The target was a coil-containing protein from an unclassified Caudoviricetes virus.

Target sequence: MKKKGKTPEALKNRPTITERILPYYQGWNLLDTRRQFNDTGAQPSSISDILEVGRLLIGTETDDLYDFCSIYVIVEAAVLKELAEERKREIEKAKRKQKHG

Starting nanobody, numbered sequentially along the chain rather than by an antibody scheme: QVQLVESGGGSVQAGGSLRLSCAASGTQIIIMLVGWFRQAPGKEREGVAALIPVAETKYYADSVKGRFTVSLDNAKNTVYLQMNSLKPEDTALYYCAAADPSRAGTPDPGYYDYWGQGTQVTVSA

The predicted pose of the binder on its target:
């Protein structure tokens, strides 16, 4: 942001720390709408889809886009793993409930 | 129910150090997007640092870069903010916050889903 531009309305609220991590949250919201599933659960997004979303959210700067895609892959893998573990816990809970009731 | 609890605040003289803790329960903090915020009297809340724990990616506000460090202790489900070379300008109520990226349809982009109650940091000249 330019020194003289500190007062314009668009620059008044300088990019926050929240804005630095926001693309990963937005990426999930966009990519999850196309999520495929099989018997083992939710599948990861394709690299081509992640790139398309990255261009939308980050732009075309090569280093920034590379960082987005590489970090998003890691975030998505961790989230999908946790959701799969939650699903396993819910299935086991339901089996115990049927067994007793 | 996710809860975040800050601790480690206190009073210190300029040049001193403090380590803040943000202990999470009801979730695994490693899969969240984590932020540290502060609010001084009469000022708007500002972001201080952010961590994407699973990717070990860290961001800092310019005013604290080189002085503050975020880290994760996954075994304790806790995120830390190490604050070195403290200045009177760092005096504020410090909050940790977390967003769950898997919660499609959550409130406004950039809004953290969970907030701690805050811990006070006071730095004397």

All structures and effects on binding described here were computed, and none was measured in a laboratory.

The first step made two replacements in the binder's CDR3, A to F at position 99 and P to F at position 101. Predicted affinity turned out higher, and this variant became the best design so far. F99 lay against target Y25, as the alanine had. F101 kept the proline's backbone hydrogen bond to target W28 and its contact with V75, and also leaned against W28. Binder I52 lost touch with target I21, and binder S102 with W28. Larger side chains plausibly covered this aromatic stretch of helix better, although neither replacement could be credited alone.

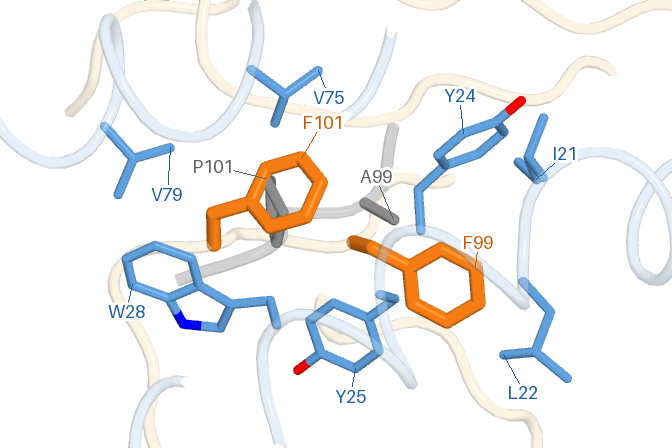
A to F at position 99 and P to F at position 101 near target Y25, W28 and V75, with old side chains gray, new ones orange and target residues blue. Here and below, any dashes link polar atoms that lie close in one sampled model; the text follows the consensus of the predictions, so the two can differ.

The next step changed G to K at position 105 in CDR3. The modelled consequence was preserved binding, and the lysine was not kept. Like the glycine, it only grazed target N29, while binder T57 lost its contact with target I71. A long, charged side chain apparently had little to gain at this edge of the interface.

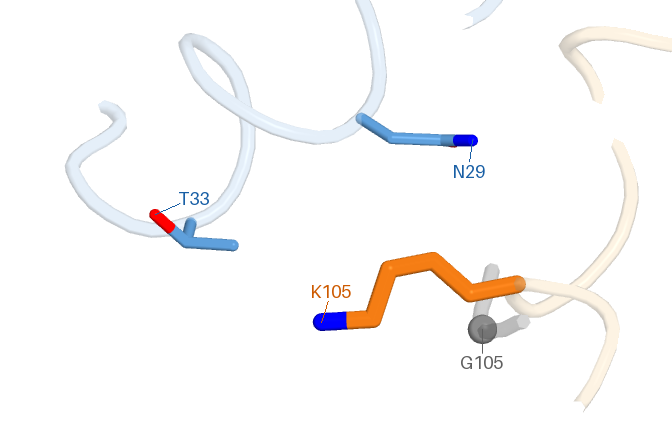
G to K at position 105, with target N29 and T33.

Another CDR3 variant carried F to L at position 99 and D to G at position 113. It roughly matched the best design so far in predicted binding and was set aside. Leucine rested on target Y25 as phenylalanine had, and neither residue at 113 held a steady target contact. This suggested that a sizeable aliphatic side chain could stand in for the ring at 99.

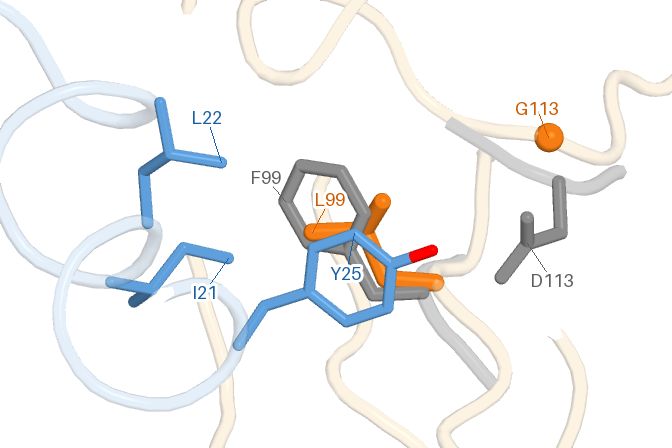
F to L at position 99 and D to G at position 113, with target I21, L22 and Y25.

For Y to E at position 59 in CDR2, the computed binding outlook was negative, so the tyrosine stayed. It had lain against target R20 and I21. Glutamate touched both, reached I17 and formed a salt bridge with R20, but the binder shifted and its Y112 lost contact with target I21. The new charge pair probably did not make up for the ring, which can cover both an isoleucine and the hydrocarbon stem of an arginine.

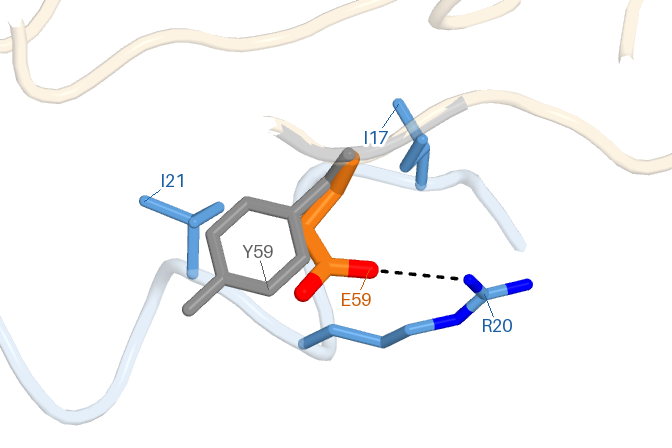
Y to E at position 59 beside target I17, R20 and I21, with the old binder laid onto the new pose.

The following step combined F to T at position 99 with A to P at position 104, both in CDR3. Taken as a pair, they appeared to disfavor binding strongly in the prediction and were discarded. Threonine still met target Y25, and proline brushed Y25 and N29 where alanine had made no steady contact. The binder moved, bringing its F37 and A50 against target T18 and its I52 against I21. Either a smaller, more polar residue at 99 or a stiffened loop could have been responsible.

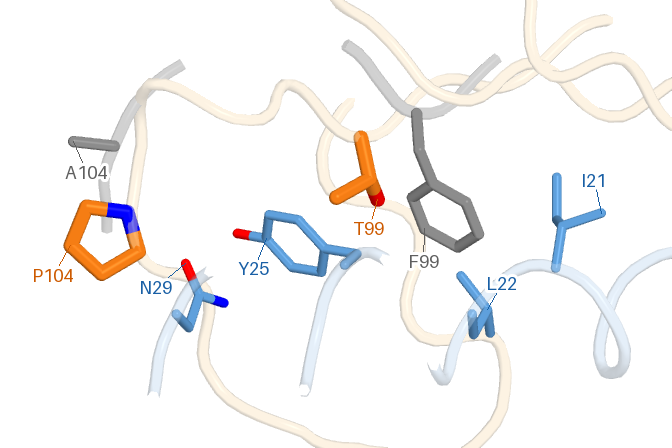
F to T at position 99 and A to P at position 104, with target I21, L22, Y25 and N29.

Given Q to S at position 28 in CDR1 and T to S at position 106 in CDR3, predicted binding stayed level, and neither was adopted. Both residues at binder position 28 merely skimmed target E82. T106 had no steady contact in the best design so far, and serine came only lightly against target N29. These peripheral side chains seemed to contribute little.

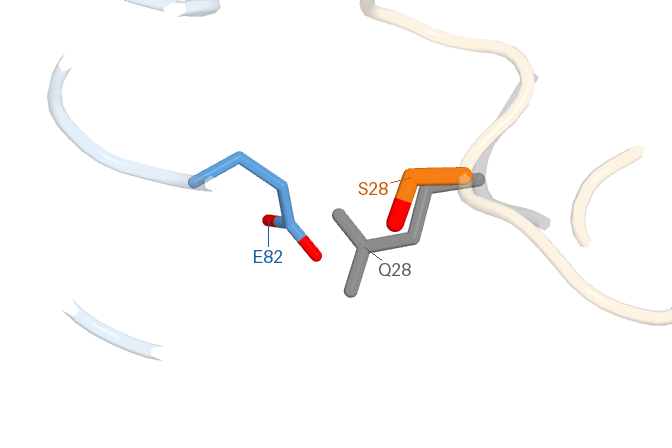
Q to S at position 28, with target E82.

Following V to W at position 54 in CDR2, predicted affinity turned out far lower, and valine was retained. It had nestled against target I74, V75 and A78, a hydrophobic patch along a helix. With tryptophan, the binder could not be placed reliably, so there were no new contacts to interpret. The likely difficulty was that the indole needed more room than this close fit allowed.

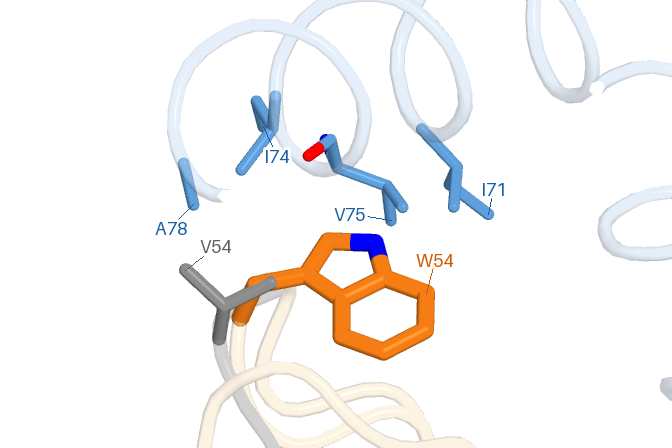
V to W at position 54 near target I71, I74, V75 and A78, with the variant laid onto the earlier design's pose.

The same site then received F, in the replacement V to F at position 54. The predicted consequence was greatly weakened binding, and this variant was also dropped. Valine's fit against target I74, V75 and A78 again gave way to an uncertain placement. Since both aromatic residues fared badly, hydrophobicity alone seemed insufficient, and the patch appeared to need a compact side chain.

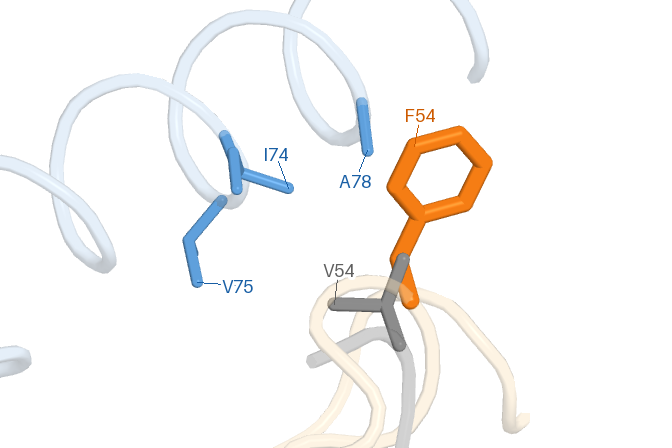
V to F at position 54, with target I74, V75 and A78.

Next the binder carried Y to H at position 111 and Y to F at position 112, in CDR3. It was predicted to bind about as well as the best design so far, which remained in place. Y111 had rested on target L22, whereas histidine only brushed Y25. F112 kept the tyrosine's contact with target I21 and added Y25. The hydroxyl at 112 seemed dispensable, though a gain at one position might have masked a loss at the other.

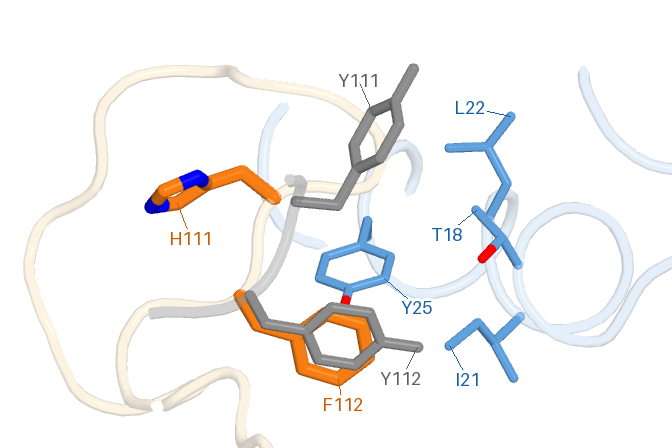
Y to H at position 111 and Y to F at position 112, with target T18, I21, L22 and Y25.

For A to R at position 50 in CDR2 together with R to Y at position 103 in CDR3, the modelled outlook was strongly negative, and neither was kept. A50 had sat against target I21, while R103 had only grazed target Y25 and W28. No dependable arrangement of the new complex emerged. Forcing a long, charged residue into an alanine's space beside a hydrophobic group was a plausible cause, but the pairing left this unproven.

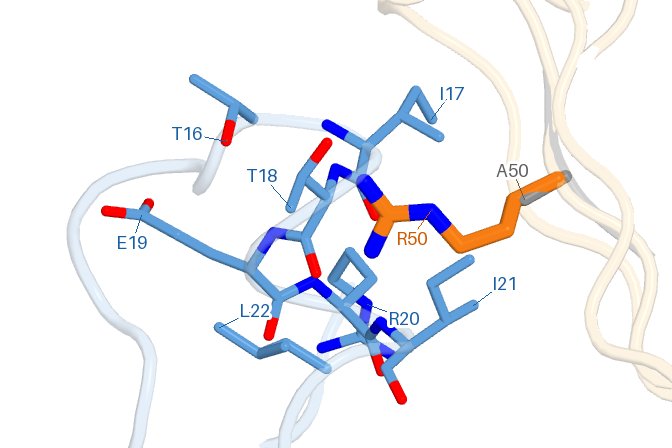
A to R at position 50 near target I17, T18, R20 and I21, with the variant laid onto the earlier design's pose.

Taken on its own, F to R at position 101 appeared to disfavor predicted binding heavily, so phenylalanine stayed. Arginine preserved the backbone hydrogen bond to target W28 but exchanged the ring's packing against W28 and V75 for contact with V79 and a salt bridge to E86. Binder L33 lost target I21, while binder I52 regained it. A long, charged side chain probably suited this largely nonpolar site poorly, even with an acidic partner within reach.

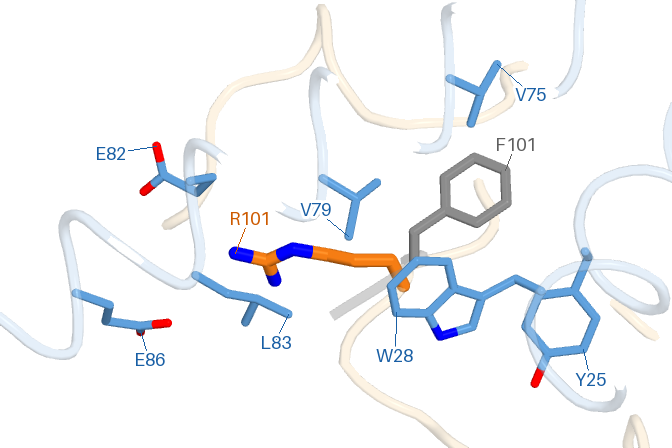
F to R at position 101, with target W28, V75, V79 and E86.

With A to V at position 50 and P to R at position 107 in CDR3, computed binding dropped, and the pair was rejected. Valine touched target I17 as well as I21, and R107 made a backbone hydrogen bond to target N29, which proline had only skimmed. Binder A55 gained target I71 and binder T106 gained N29, while binder Y112 lost I21. These mostly added contacts did not explain the decline, although crowding at 50 or a looser loop might have contributed.

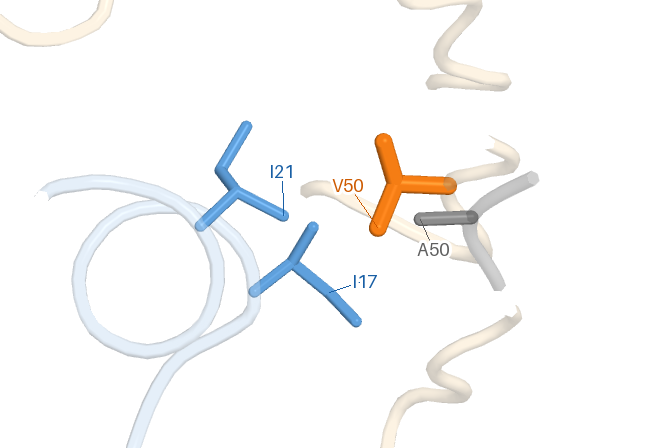
A to V at position 50, with target I17 and I21.

After F to L at position 101 and Y to E at position 112, predicted affinity turned out lower, and both were left behind. Leucine kept the backbone hydrogen bond to target W28 and lay against Y25, W28 and V79, and binder I52 regained target I21. Glutamate made no steady contact where tyrosine had covered I21. Losing that nonpolar cover seemed the likelier cause, though the replacements were not separated.

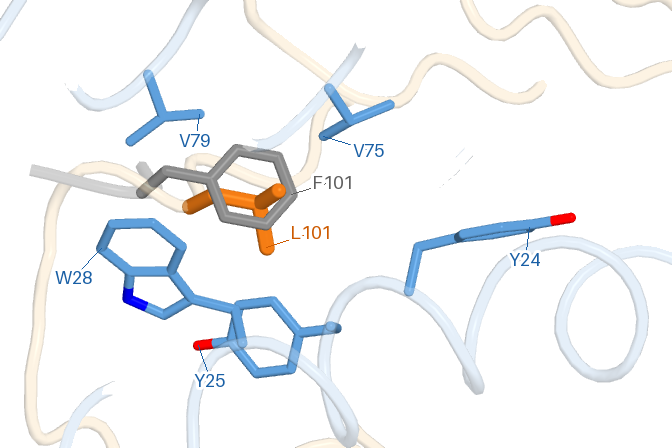
F to L at position 101, with target Y25, W28, V75 and V79.

A further step paired R to W at position 103 with Y to L at position 112. The computed consequence was weakened binding, and the best design so far stood. Tryptophan remained marginal, brushing target Y25 and N29 where arginine had brushed Y25 and W28. Leucine made only glancing contact with target T18 and I21. This was consistent with position 112 needing the reach of an aromatic ring, although the tryptophan could have shared the blame.

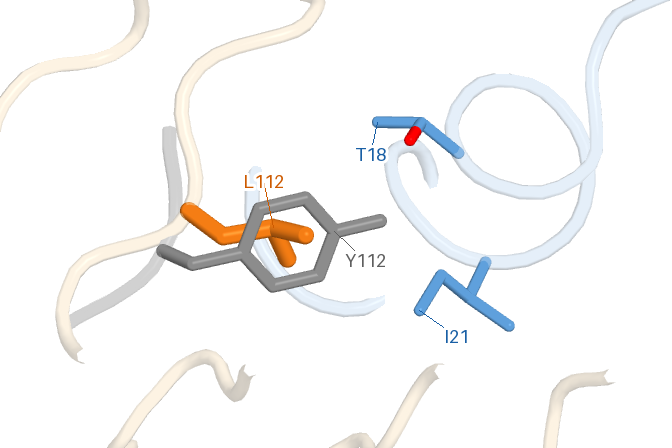
Y to L at position 112, with target T18 and I21.

The binder carrying V to D at position 34 in CDR1 equalled the best design so far in modelled binding, near enough that it was not adopted. Valine had no steady target contact, and aspartate scarcely reached target I21. Binder L33 gained target Y24, while binder T57 lost I71. The position seemed to matter little to the interface, which did not establish that the nanobody's fold would tolerate a charge there.

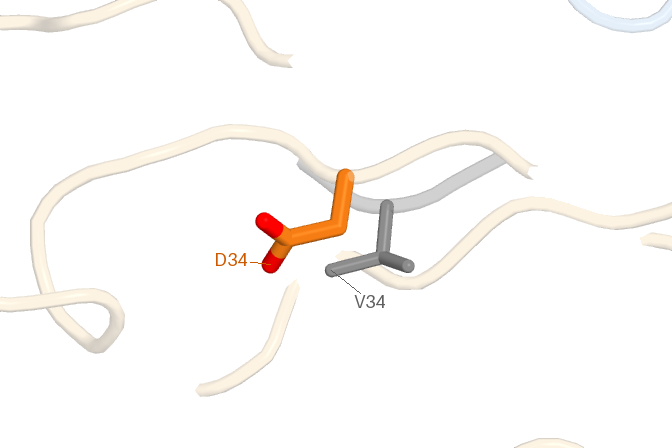
V to D at position 34, with no target residue close enough to be drawn.

For the neighboring replacement, L to F at position 33, the predicted outlook was sharply negative, and leucine was retained. Leucine had touched target I21, whereas phenylalanine reached I21, Y24 and V75. The binder shifted, however, and its I31 came away from target A78. The rigid ring may have acted as a wedge, gaining neighbors for itself while displacing the surface around it.

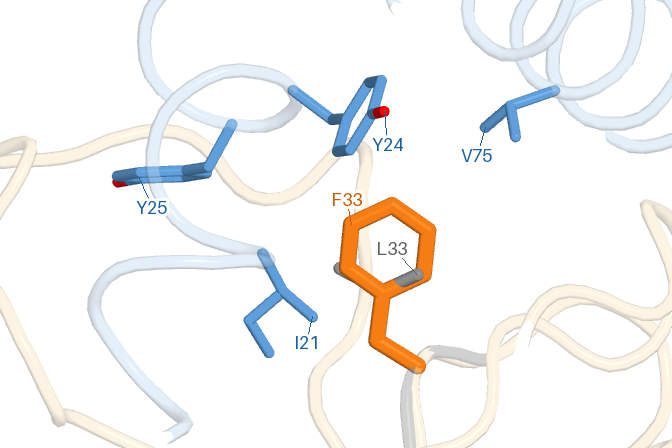
L to F at position 33 among target I21, Y24, Y25 and V75, with the old binder laid onto the new pose.

Taken together, I to W at position 52 in CDR2 and F to R at position 101 appeared highly unfavorable for predicted binding and were discarded. I52 had rested against target Y24, and F101 against target W28 and V75, but the variant could not be positioned with confidence. Because the arginine had already been very costly alone, this step revealed little about tryptophan at 52.

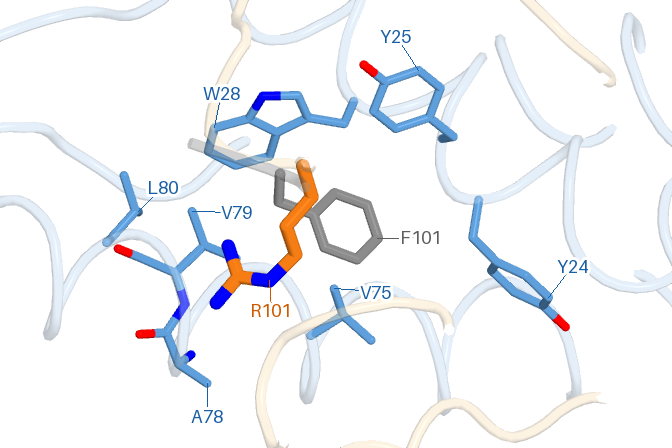
F to R at position 101 near target W28, V75 and V79, with the variant laid onto the earlier design's pose.

Given Y to W at position 112, modelled binding held level, and tyrosine stayed. Tryptophan kept the contact with target I21 and added packing and a hydrogen bond with T18. Binder I52 regained I21, and binder D100 formed a backbone hydrogen bond to target Y25. These additions brought no clear benefit, but they supported the inference that position 112 accepted aromatic rings of different sizes.

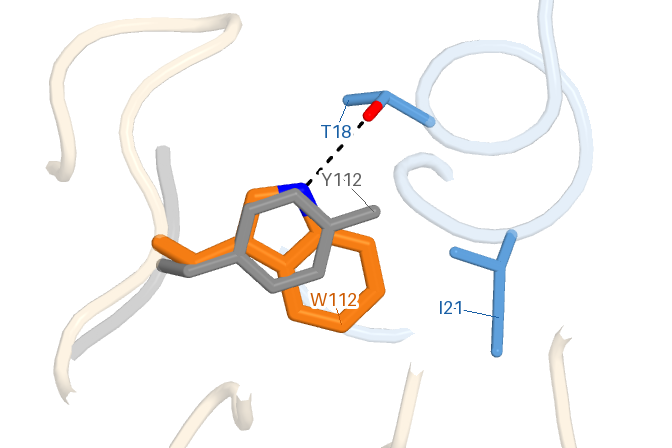
Y to W at position 112, with target T18 and I21.

Following F to N at position 101, predicted affinity turned out higher, and the replacement was carried forward. Asparagine kept the backbone hydrogen bond and packing with target W28, and touched V79 in place of V75. Binder L33 gained target Y24, and binder I52 regained I21. A large hydrophobic group was thus apparently unnecessary here. A short, uncharged side chain may have let the neighboring loops settle closer while avoiding arginine's length and charge.

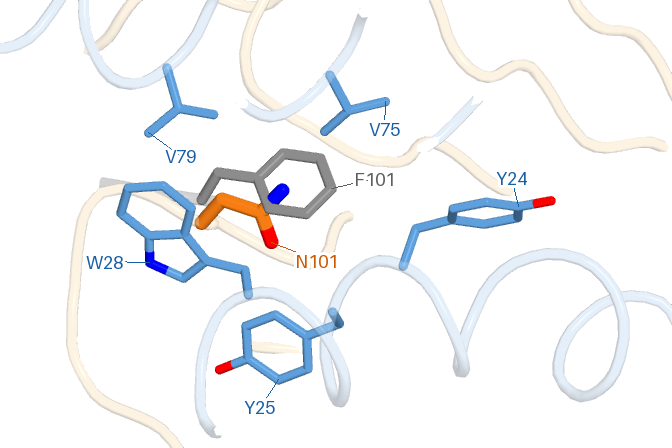
F to N at position 101, with target W28, V75 and V79.

That variant was the best design overall, with a confidently modelled interface and far better predicted binding than the start. It differed from the starting nanobody by A to F at position 99 and P to N at position 101.

Final sequence: QVQLVESGGGSVQAGGSLRLSCAASGTQIIIMLVGWFRQAPGKEREGVAALIPVAETKYYADSVKGRFTVSLDNAKNTVYLQMNSLKPEDTALYYCAAFDNSRAGTPDPGYYDYWGQGTQVTVSA

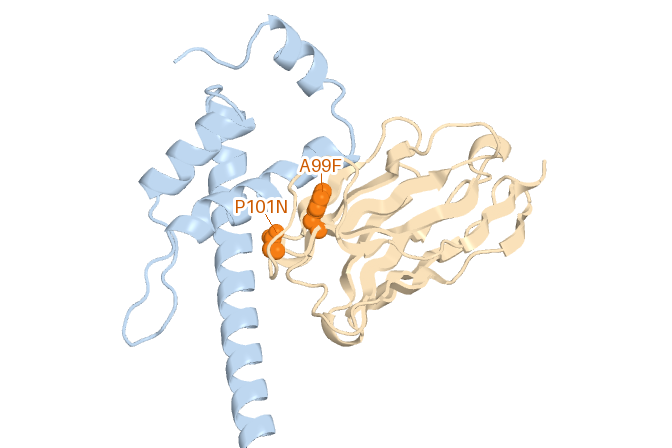
The whole final complex, with the target pale blue, the binder pale orange and side chains that differ from the start shown as orange spheres.

The predictions favored a binder that closely covered the target's nonpolar helical surface. Target I21 was central, contacted in the final design by binder L33, A50, I52, Y59, F99 and Y112. Binder I31, V54, A55 and T57 covered the stretch from target I71 to E82. Polar contacts added to this packing, with binder D62 paired to target R14, binder Y112 hydrogen bonded to target T18 and binder D113 to target Y25.

In CDR3, the predictions favored a substantial hydrophobic residue at 99, where phenylalanine met target T18, I21, L22 and Y25, and an aromatic one at 112. At 101 they favored short, neutral asparagine, with its backbone bonded to target W28. Elsewhere they favored keeping leucine at 33, compact valine at 54, tyrosine at 59 and, less certainly, alanine at 50. They argued against aromatic bulk at 33 and 54, and against glutamate at 59 or arginine at 101, even when these formed salt bridges. Added contacts alone were a poor guide to predicted binding, especially when the binder had to shift to make them.